Side-chain changes in a nanobody against a PPC domain protein

The target is a PPC domain-containing protein from Alcaligenaceae: MTDKIECGRVGRIVTARLMCNDDLVTGIEDACVKYGINRAFVKSGLGSLFRTSLMQNEGAHAKTIEVSGFAVEVLSLNGEIELAPATQTPVARLYGIVADNQGTVFAGRFVKSEAPVCVTVEVVIQEWIASDERYG

The starting nanobody, numbered sequentially along its chain, is: QVQLQESGGGLVQPGGSLRLSCAASGSTSDILLMGWYRQVPGKERELVATILSDDNTYFADSARGRFTISRGNAKNTVYLQMNNLKPEDTAVYYCWSALWYNLRTATWGQGTQVTVSS

The two are predicted to dock like this:
């Protein structure tokens, strides 16, 4: 439970088309760098990957599963973008649901550099502009 | 309908090379993707390489740097050049294709055996 409610407004809404062999995670981060977006939510993503790695669970029970097929369909994509303090670059934490070519569904956190786009993935990124004291 | 014919498999020593061929026939204008999977007995098929109709390519980590994929002049034949072969590359190699309107339904070839042994 957070001790604080944050108010803000929608900044820019960016639709990005990731192309063959772009990485899902770094491609979204690169789009954020290109437009100077440091804080955002990823609201949707649809398309296909050649494969992906998904992290499931945390801590000592954390595991990564590999999902492959000739097209791994992205059925759900959401997440957030925050500026990493150490590098001053936007970092994406992305979660979603995919299906392999047998129709089996898998869910988890997309591992960076392990989600190459097959044909395209269309992504909606919604910039978040936090209120300061003048909005309450 | 698409039919795939594979050739080029065989026995090779470690460090050797093989070139696999896959010829597609039938309704080939609908093909968006062609490529190669491989299967070791008792394991699931794994992706090796893919070529899209616009000639963009993708390689699994195990193949990157050692294998290349290309398309013939008529665009209905796809080649997998495998260099610096290792015993771990021993598998049945399947050509596959997918149509632009149905990526979930693949056409598979019959497979060609590649054996890398000393």
């Amino acid at each position: 439970m957070t001790d604080k409610i944050e108010c803000g407004r929608v900044g820019r809404i960016v639709t990005a088309r990731l192309m063959c062999n772009d990485d899902l995670v770094t491609g979204i981060e690169d789009a954020c760098v290109k437009y100077g977006i440091n804080r955002a939510f990823v609201k949707s993503g649809l398309g296909s990957l050649f494969r992906t790695s998904l992290m499931q669970n945390e801590g000592a029970h954390a595991k990564t599963i590999e999902v492959s097929g000739f097209a791994v369909e992205v059925l759900s994509l959401n997440g957030e973008i925050e500026l990493a303090p150490a590098t001053q670059t936007p970092v994406a934490r992305l979660y979603g649901i995919v299906a392999d070519n047998q129709g089996t569904v898998f869910a988890g956190r997309f591992v960076k550099s392990e989600a190459p786009v097959c044909v395209t993935v269309e992504v909606v990124i919604q910039e978040w502009i936090a209120s300061d004291e003048r909005y309450g | 309908q698409v039919q795939l014919q594979e050739s080029g498999g065989g026995l090779v020593q470690p460090g050797g090379s093989l070139r696999l061929s896959c010829a597609a026939s039938g309704s080939t204008s609908d093909i968006l993707l062609m490529g190669w999977y491989r299967q070791v007995p008792g394991k699931e098929r794994e992706l090796v390489a893919t070529i899209l109709s616009d000639d963009n390519t993708y390689f699994a980590d195990s193949a990157r740097g050692r294998f290349t994929i290309s398309r013939g002049n008529a665009k209905n034949t796809v080649y997998l050049q495998m260099n610096n072969l290792k015993p771990e590359d021993t598998a049945v190699y399947y050509c596959w294709s997918a149509l632009w309107y149905n990526l979930r339904t693949a056409t598979w070839g019959q497979g060609t055996q590649v054996t890398v042994s000393s």

All structures here are modeled, and their effects on binding are estimates that no experiment has tested.

The first design is L32I/L33Q/R104T. In the starting binder, Leu32 of CDR1 grazes the target's Val119, and Leu33 rests against Cys118. Arg104 of CDR3 forms a salt bridge with target Glu73 and a hydrogen bond to the backbone of Asp100. The combination is predicted to destabilize the complex, so the starting sequence remains the current lead. No reliable binding arrangement emerges. Glutamine makes a nonpolar contact polar and threonine cannot form the salt bridge, but their effects cannot be separated.

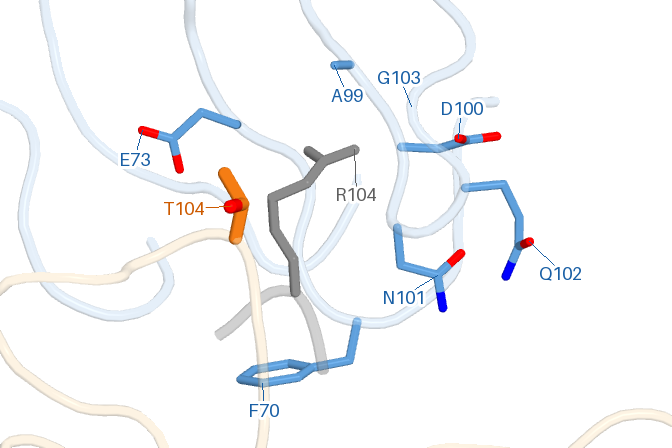
R104T beside target Glu73 and Asp100, with the old side chain in gray, the new one in orange and target residues in blue. Dashes in these pictures mark polar contacts in a single prediction; the discussion ignores those that don't recur across predictions.

T57H changes a CDR2 residue whose backbone hydrogen-bonds to target Asn21. Predicted affinity increases, and this design becomes the current lead. His57 keeps the same bond, while binder Arg104 gains a contact with target Asn101. Since the backbone bond survives unchanged, the local contacts do not explain the gain.

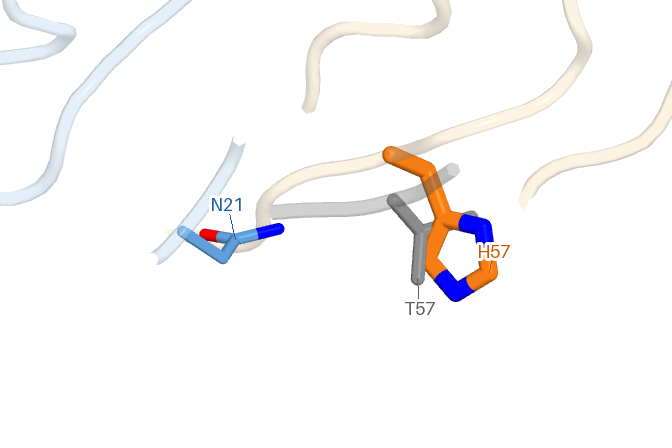
T57H beside target Asn21.

L52I/N56R also alters CDR2. In the current lead, Leu52 lies against target Cys20, Phe50 and Val119, and Asn56 touches Cys20. This design outperforms the lead in silico, and both changes are carried forward. Ile52 leaves Cys20 and Phe50 to sit against Cys118 and Val119. Arg56 keeps the Cys20 contact, and binder Tyr58 now leans on target Arg51. Isoleucine, which branches closer to the backbone, may suit the nonpolar Cys118 and Val119 patch, though neither change is tested alone.

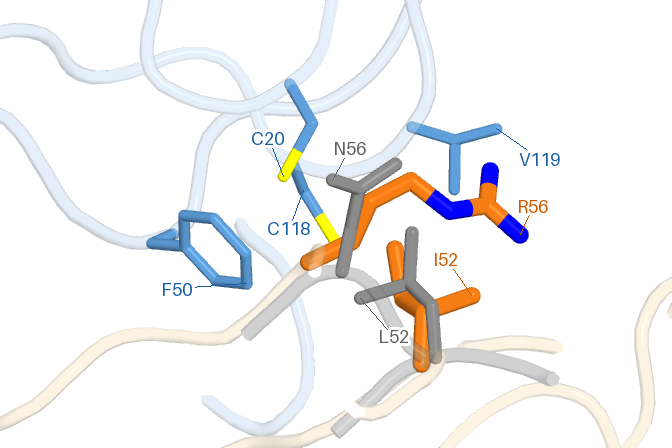
L52I/N56R with target Cys20, Phe50, Cys118 and Val119.

R56N/H57T/A106P restores the original binder residues facing target Cys20 and Asn21, and replaces Ala106 of CDR3, which touches target Phe70. Predicted affinity decreases sharply, and the lead is kept. The model cannot place this binder with confidence. Proline restricts the backbone and removes an amide hydrogen, which could distort CDR3, but the two reversions may also contribute.

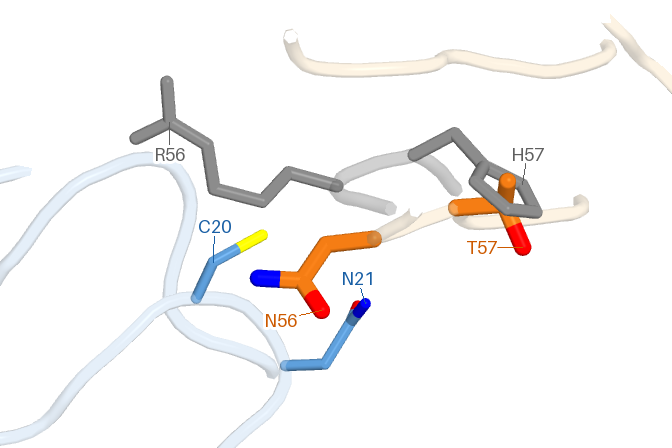
R56N/H57T beside target Cys20 and Asn21.

H57Y/Y101W/R104F spans two binder loops. His57 makes the backbone bond to target Asn21, Tyr101 has no persistent target contact, and Arg104 lies against Glu73 in a salt bridge. The changes are predicted to stabilize the complex, and all three enter the current lead. Tyr57 retains the backbone bond, and Trp101 still makes no steady contact. Phe104 lies across target Glu73, Ala99 and Gly103. In the binder's framework, Tyr37 gains a hydrogen bond to the backbone of target Gly69 and Leu47 meets Ser68, while Leu103 of CDR3 loses its contact with Ala71. A flat ring may cover the small Ala99 and Gly103 well enough to offset the lost salt bridge, although the gain belongs to the changes jointly.

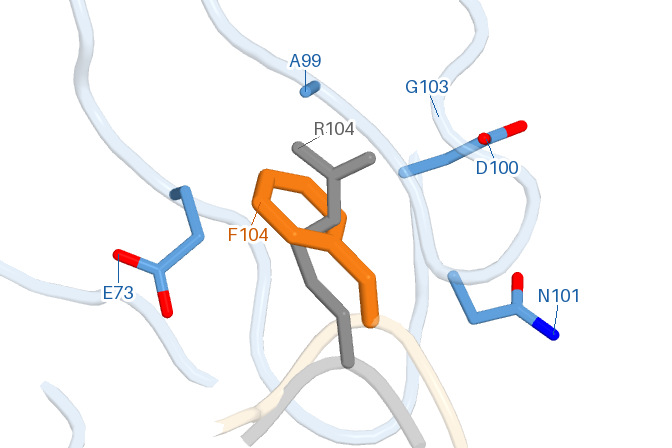
R104F with target Glu73, Ala99 and Gly103.

Y57M/W96V/T105Y replaces the binder residue bonded to target Asn21 and two CDR3 residues at target Phe70, where Trp96 is in firm contact and Thr105 only brushes the ring. The design underperforms badly in silico and is dropped, with no dependable model of the complex. Valine offers Phe70 much less surface than tryptophan does, a plausible cost, but either accompanying change could matter too.

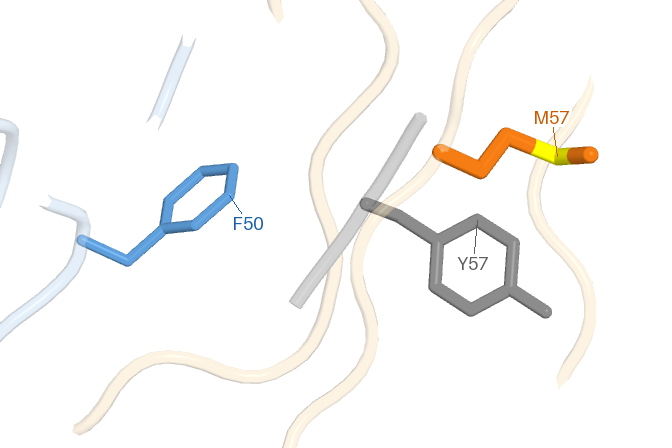
Y57M shown with target Phe50.

L33W enlarges the CDR1 side chain that rests on target Cys118. This single change is predicted to destabilize the complex severely, and Leu33 stays. The binder no longer adopts a well-defined position. Tryptophan is largely nonpolar, like leucine, so the likely problem is the size and rigidity of its double ring.

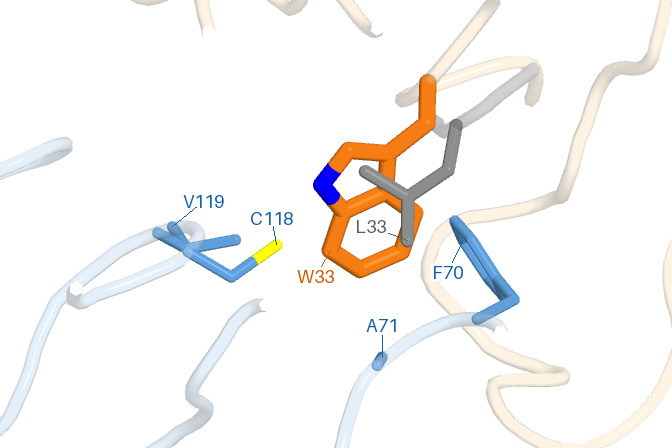
L33W among target Phe70, Ala71, Cys118 and Val119.

L32K/I52S/F104Y makes three binder side chains more polar. Leu32 is at the edge of target Val119, Ile52 covers Cys118 and Val119, and Phe104 covers Glu73, Ala99 and Gly103. Predicted affinity falls steeply, leaving the current lead in place. No trustworthy pose is found. Serine would strip nonpolar surface from the Cys118 and Val119 patch, and the new charge or the tyrosine hydroxyl might be costly to bury, but no one cause is isolated.

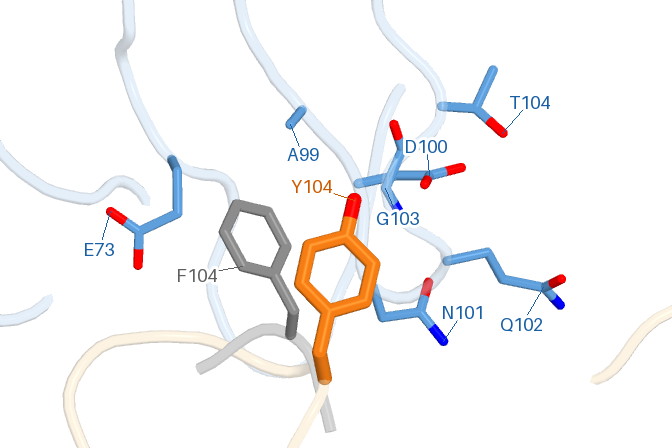
F104Y overlaid on the current lead's pose, near target Glu73, Ala99 and Gly103.

Y58F/T105S removes a hydroxyl from binder Tyr58, which lies against target Phe50, Arg51 and Pro116, and a methyl from Thr105, which brushes Phe70. Predicted affinity is essentially unchanged, and the lead is retained. Phe58 keeps the same partners, Ser105 lightly touches Phe70 and Asn101, and binder Leu47 loses its contact with Ser68. The ring at position 58 appears to do the work, with the hydroxyl dispensable in this setting.

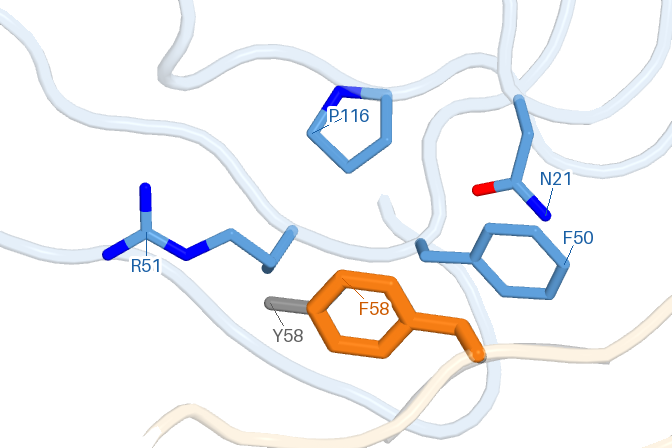
Y58F with target Phe50, Arg51 and Pro116.

F104I exchanges the binder's ring over target Glu73, Ala99 and Gly103 for a branched aliphatic side chain. The design performs about as well as the current lead in silico, and Phe104 is kept. Ile104 touches Glu73 and Asn101. Binder Leu103 regains target Ala71, while Leu47 leaves Ser68. Aromaticity therefore seems unnecessary here, as another sizable hydrophobic residue finds comparable contacts.

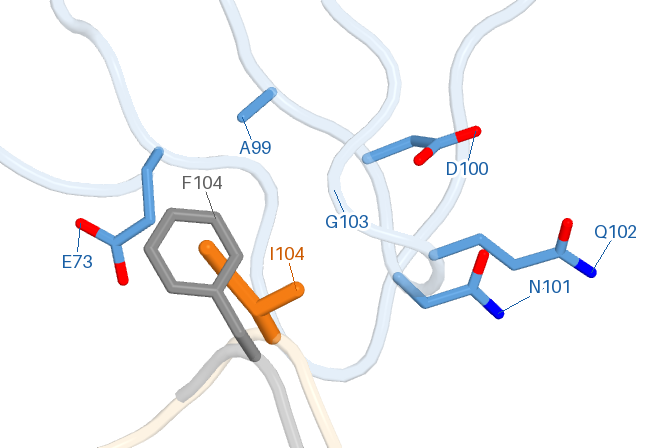
F104I with target Glu73, Ala99, Asn101 and Gly103.

L33F puts a single aromatic ring in place of the binder leucine against target Cys118. Predicted affinity decreases greatly, and the change is discarded. As with tryptophan, the model finds no convincing placement. Taken together, these single changes suggest that the space by Cys118 accommodates leucine's shape but not a bulkier, flat ring.

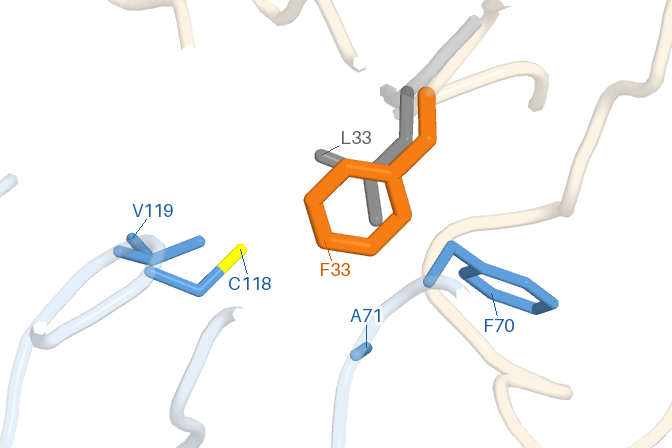
L33F among target Phe70, Ala71, Cys118 and Val119.

Y57K/Y58L/A106P replaces binder Tyr57 at target Asn21, Tyr58 against Phe50, Arg51 and Pro116, and Ala106 against Phe70. The set is predicted to destabilize the complex strongly and is not carried forward. The binder's position becomes uncertain. Leucine lacks the flat face that tyrosine and phenylalanine share at position 58, but this design also loses the ring at 57 and repeats a proline already seen in a poor combination.

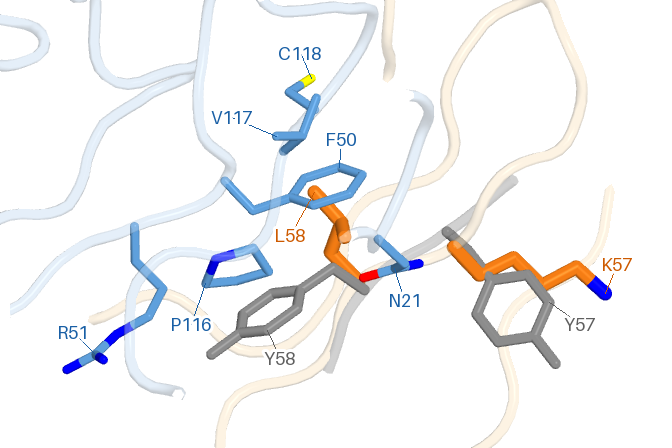
Y57K/Y58L overlaid on the current lead's pose, near target Asn21, Phe50, Arg51 and Pro116.

T50L/A106Y enlarges two small binder residues that face aromatic rings: Thr50 of CDR2 touches the target's Phe50, and Ala106 touches its Phe70. In silico, the design underperforms the lead by a wide margin and is set aside. It yields no credible bound arrangement. Crowding at either ring is a reasonable explanation, though the pair does not reveal which.

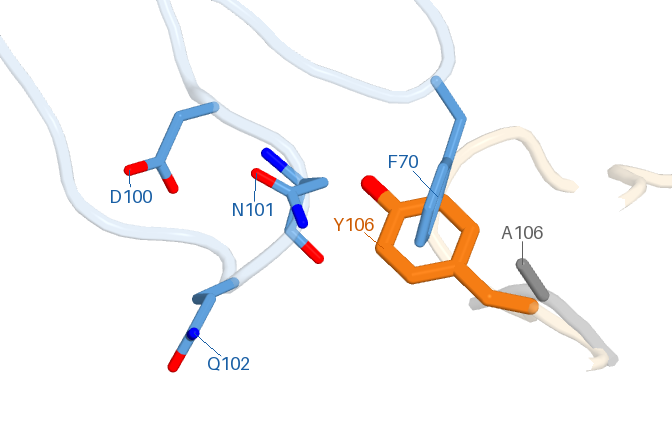
A106Y overlaid on the current lead's pose, near target Phe70 and Asn101.

Y57T returns the binder position bonded to target Asn21 to its starting residue. Predicted affinity drops markedly, so Tyr57 stays. The model no longer settles on a pose, even though threonine made the same backbone bond in the starting design. This side chain evidently matters, and its effect seems to depend on the rest of the sequence. A ring may help hold CDR2 in shape, which would also fit the gain with histidine, but the contacts do not establish this.

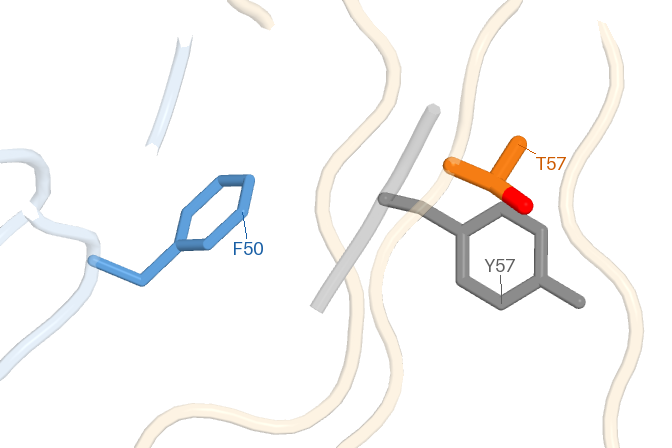
Y57T shown with target Phe50.

L32I/F104R changes binder Leu32, which grazes target Val119, and restores arginine in place of the phenylalanine over Glu73, Ala99 and Gly103. The pair is predicted to destabilize the complex considerably, and the current lead stands. Ile32 sits more firmly against Val119, and Arg104 re-forms the salt bridge with Glu73 but does not contact Ala99 or Gly103. Binder Leu103 regains Ala71, and Leu47 loses Ser68. The salt bridge may not repay the cost of shedding water from its charges. However, L32I also appears in the first design and could be responsible.

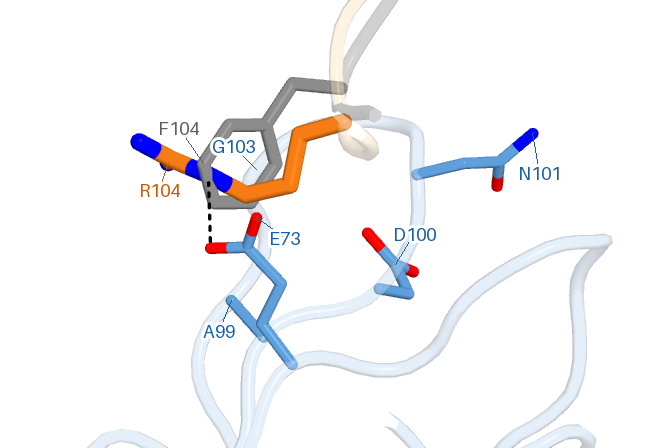
F104R with target Glu73, Ala99 and Gly103.

T50S/Y57L trims binder Thr50, against target Phe50, and replaces Tyr57, whose backbone bonds to Asn21. Predicted affinity decreases substantially, and neither change is adopted. Ser50 and Leu57 both preserve those contacts. Binder Leu33 gains target Phe70, while Leu47 loses Ser68 and Phe104 loses Gly103. These modest shifts do not explain so large a decline, although it again accompanies the loss of a ring at position 57.

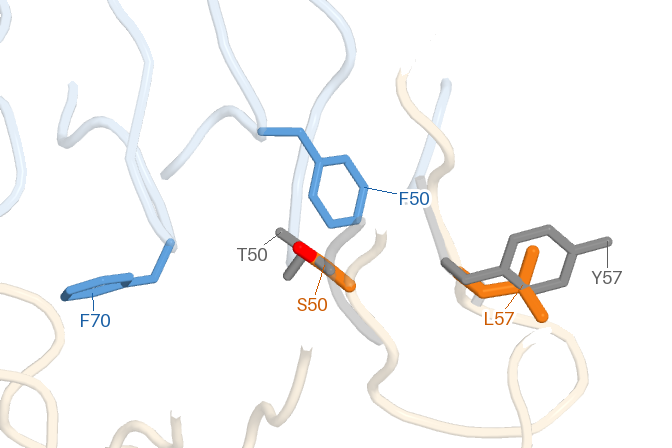
T50S/Y57L with target Phe50 and Phe70.

The best design overall is the one produced by H57Y/Y101W/R104F, which differs from the start by L52I/N56R/T57Y/Y101W/R104F. It far outperforms the starting nanobody in silico, although its predicted interface is only moderately confident.

Its sequence is: QVQLQESGGGLVQPGGSLRLSCAASGSTSDILLMGWYRQVPGKERELVATIISDDRYYFADSARGRFTISRGNAKNTVYLQMNNLKPEDTAVYYCWSALWWNLFTATWGQGTQVTVSS

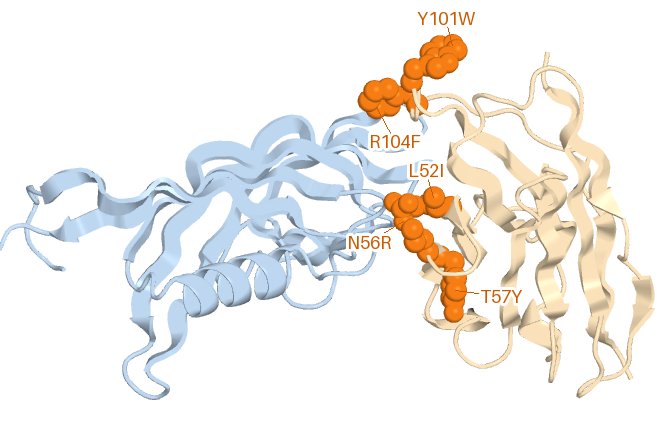
The whole final complex, with the target in pale blue, the binder in pale orange and side chains that differ from the start as orange spheres.

Against this target, the predictions favor mostly nonpolar side chains of closely matched size. Target Phe70 gathers binder Tyr37, Trp96, Ala106 and Trp108, with Tyr37 also hydrogen-bonding to the Gly69 backbone. Target Cys118 and Val119 are best served by aliphatic residues, leucine at binder position 33 and isoleucine at 52, while Arg56 sits against Cys20. The surface formed by Phe50, Arg51 and Pro116 accepts either tyrosine or phenylalanine at binder position 58. Position 57 meets Asn21 through its backbone, yet does best with a ring, tyrosine in the final design. Beside target Glu73, phenylalanine or isoleucine at position 104 serves well without a salt bridge.

The clearest predicted penalties come from aromatic residues at binder position 33 and from threonine at 57 in the final background. Combined changes give weaker grounds for avoiding polar residues at 33 and 52, a small residue at 96, leucine at 58, added bulk at 50 or 106, and proline at 106.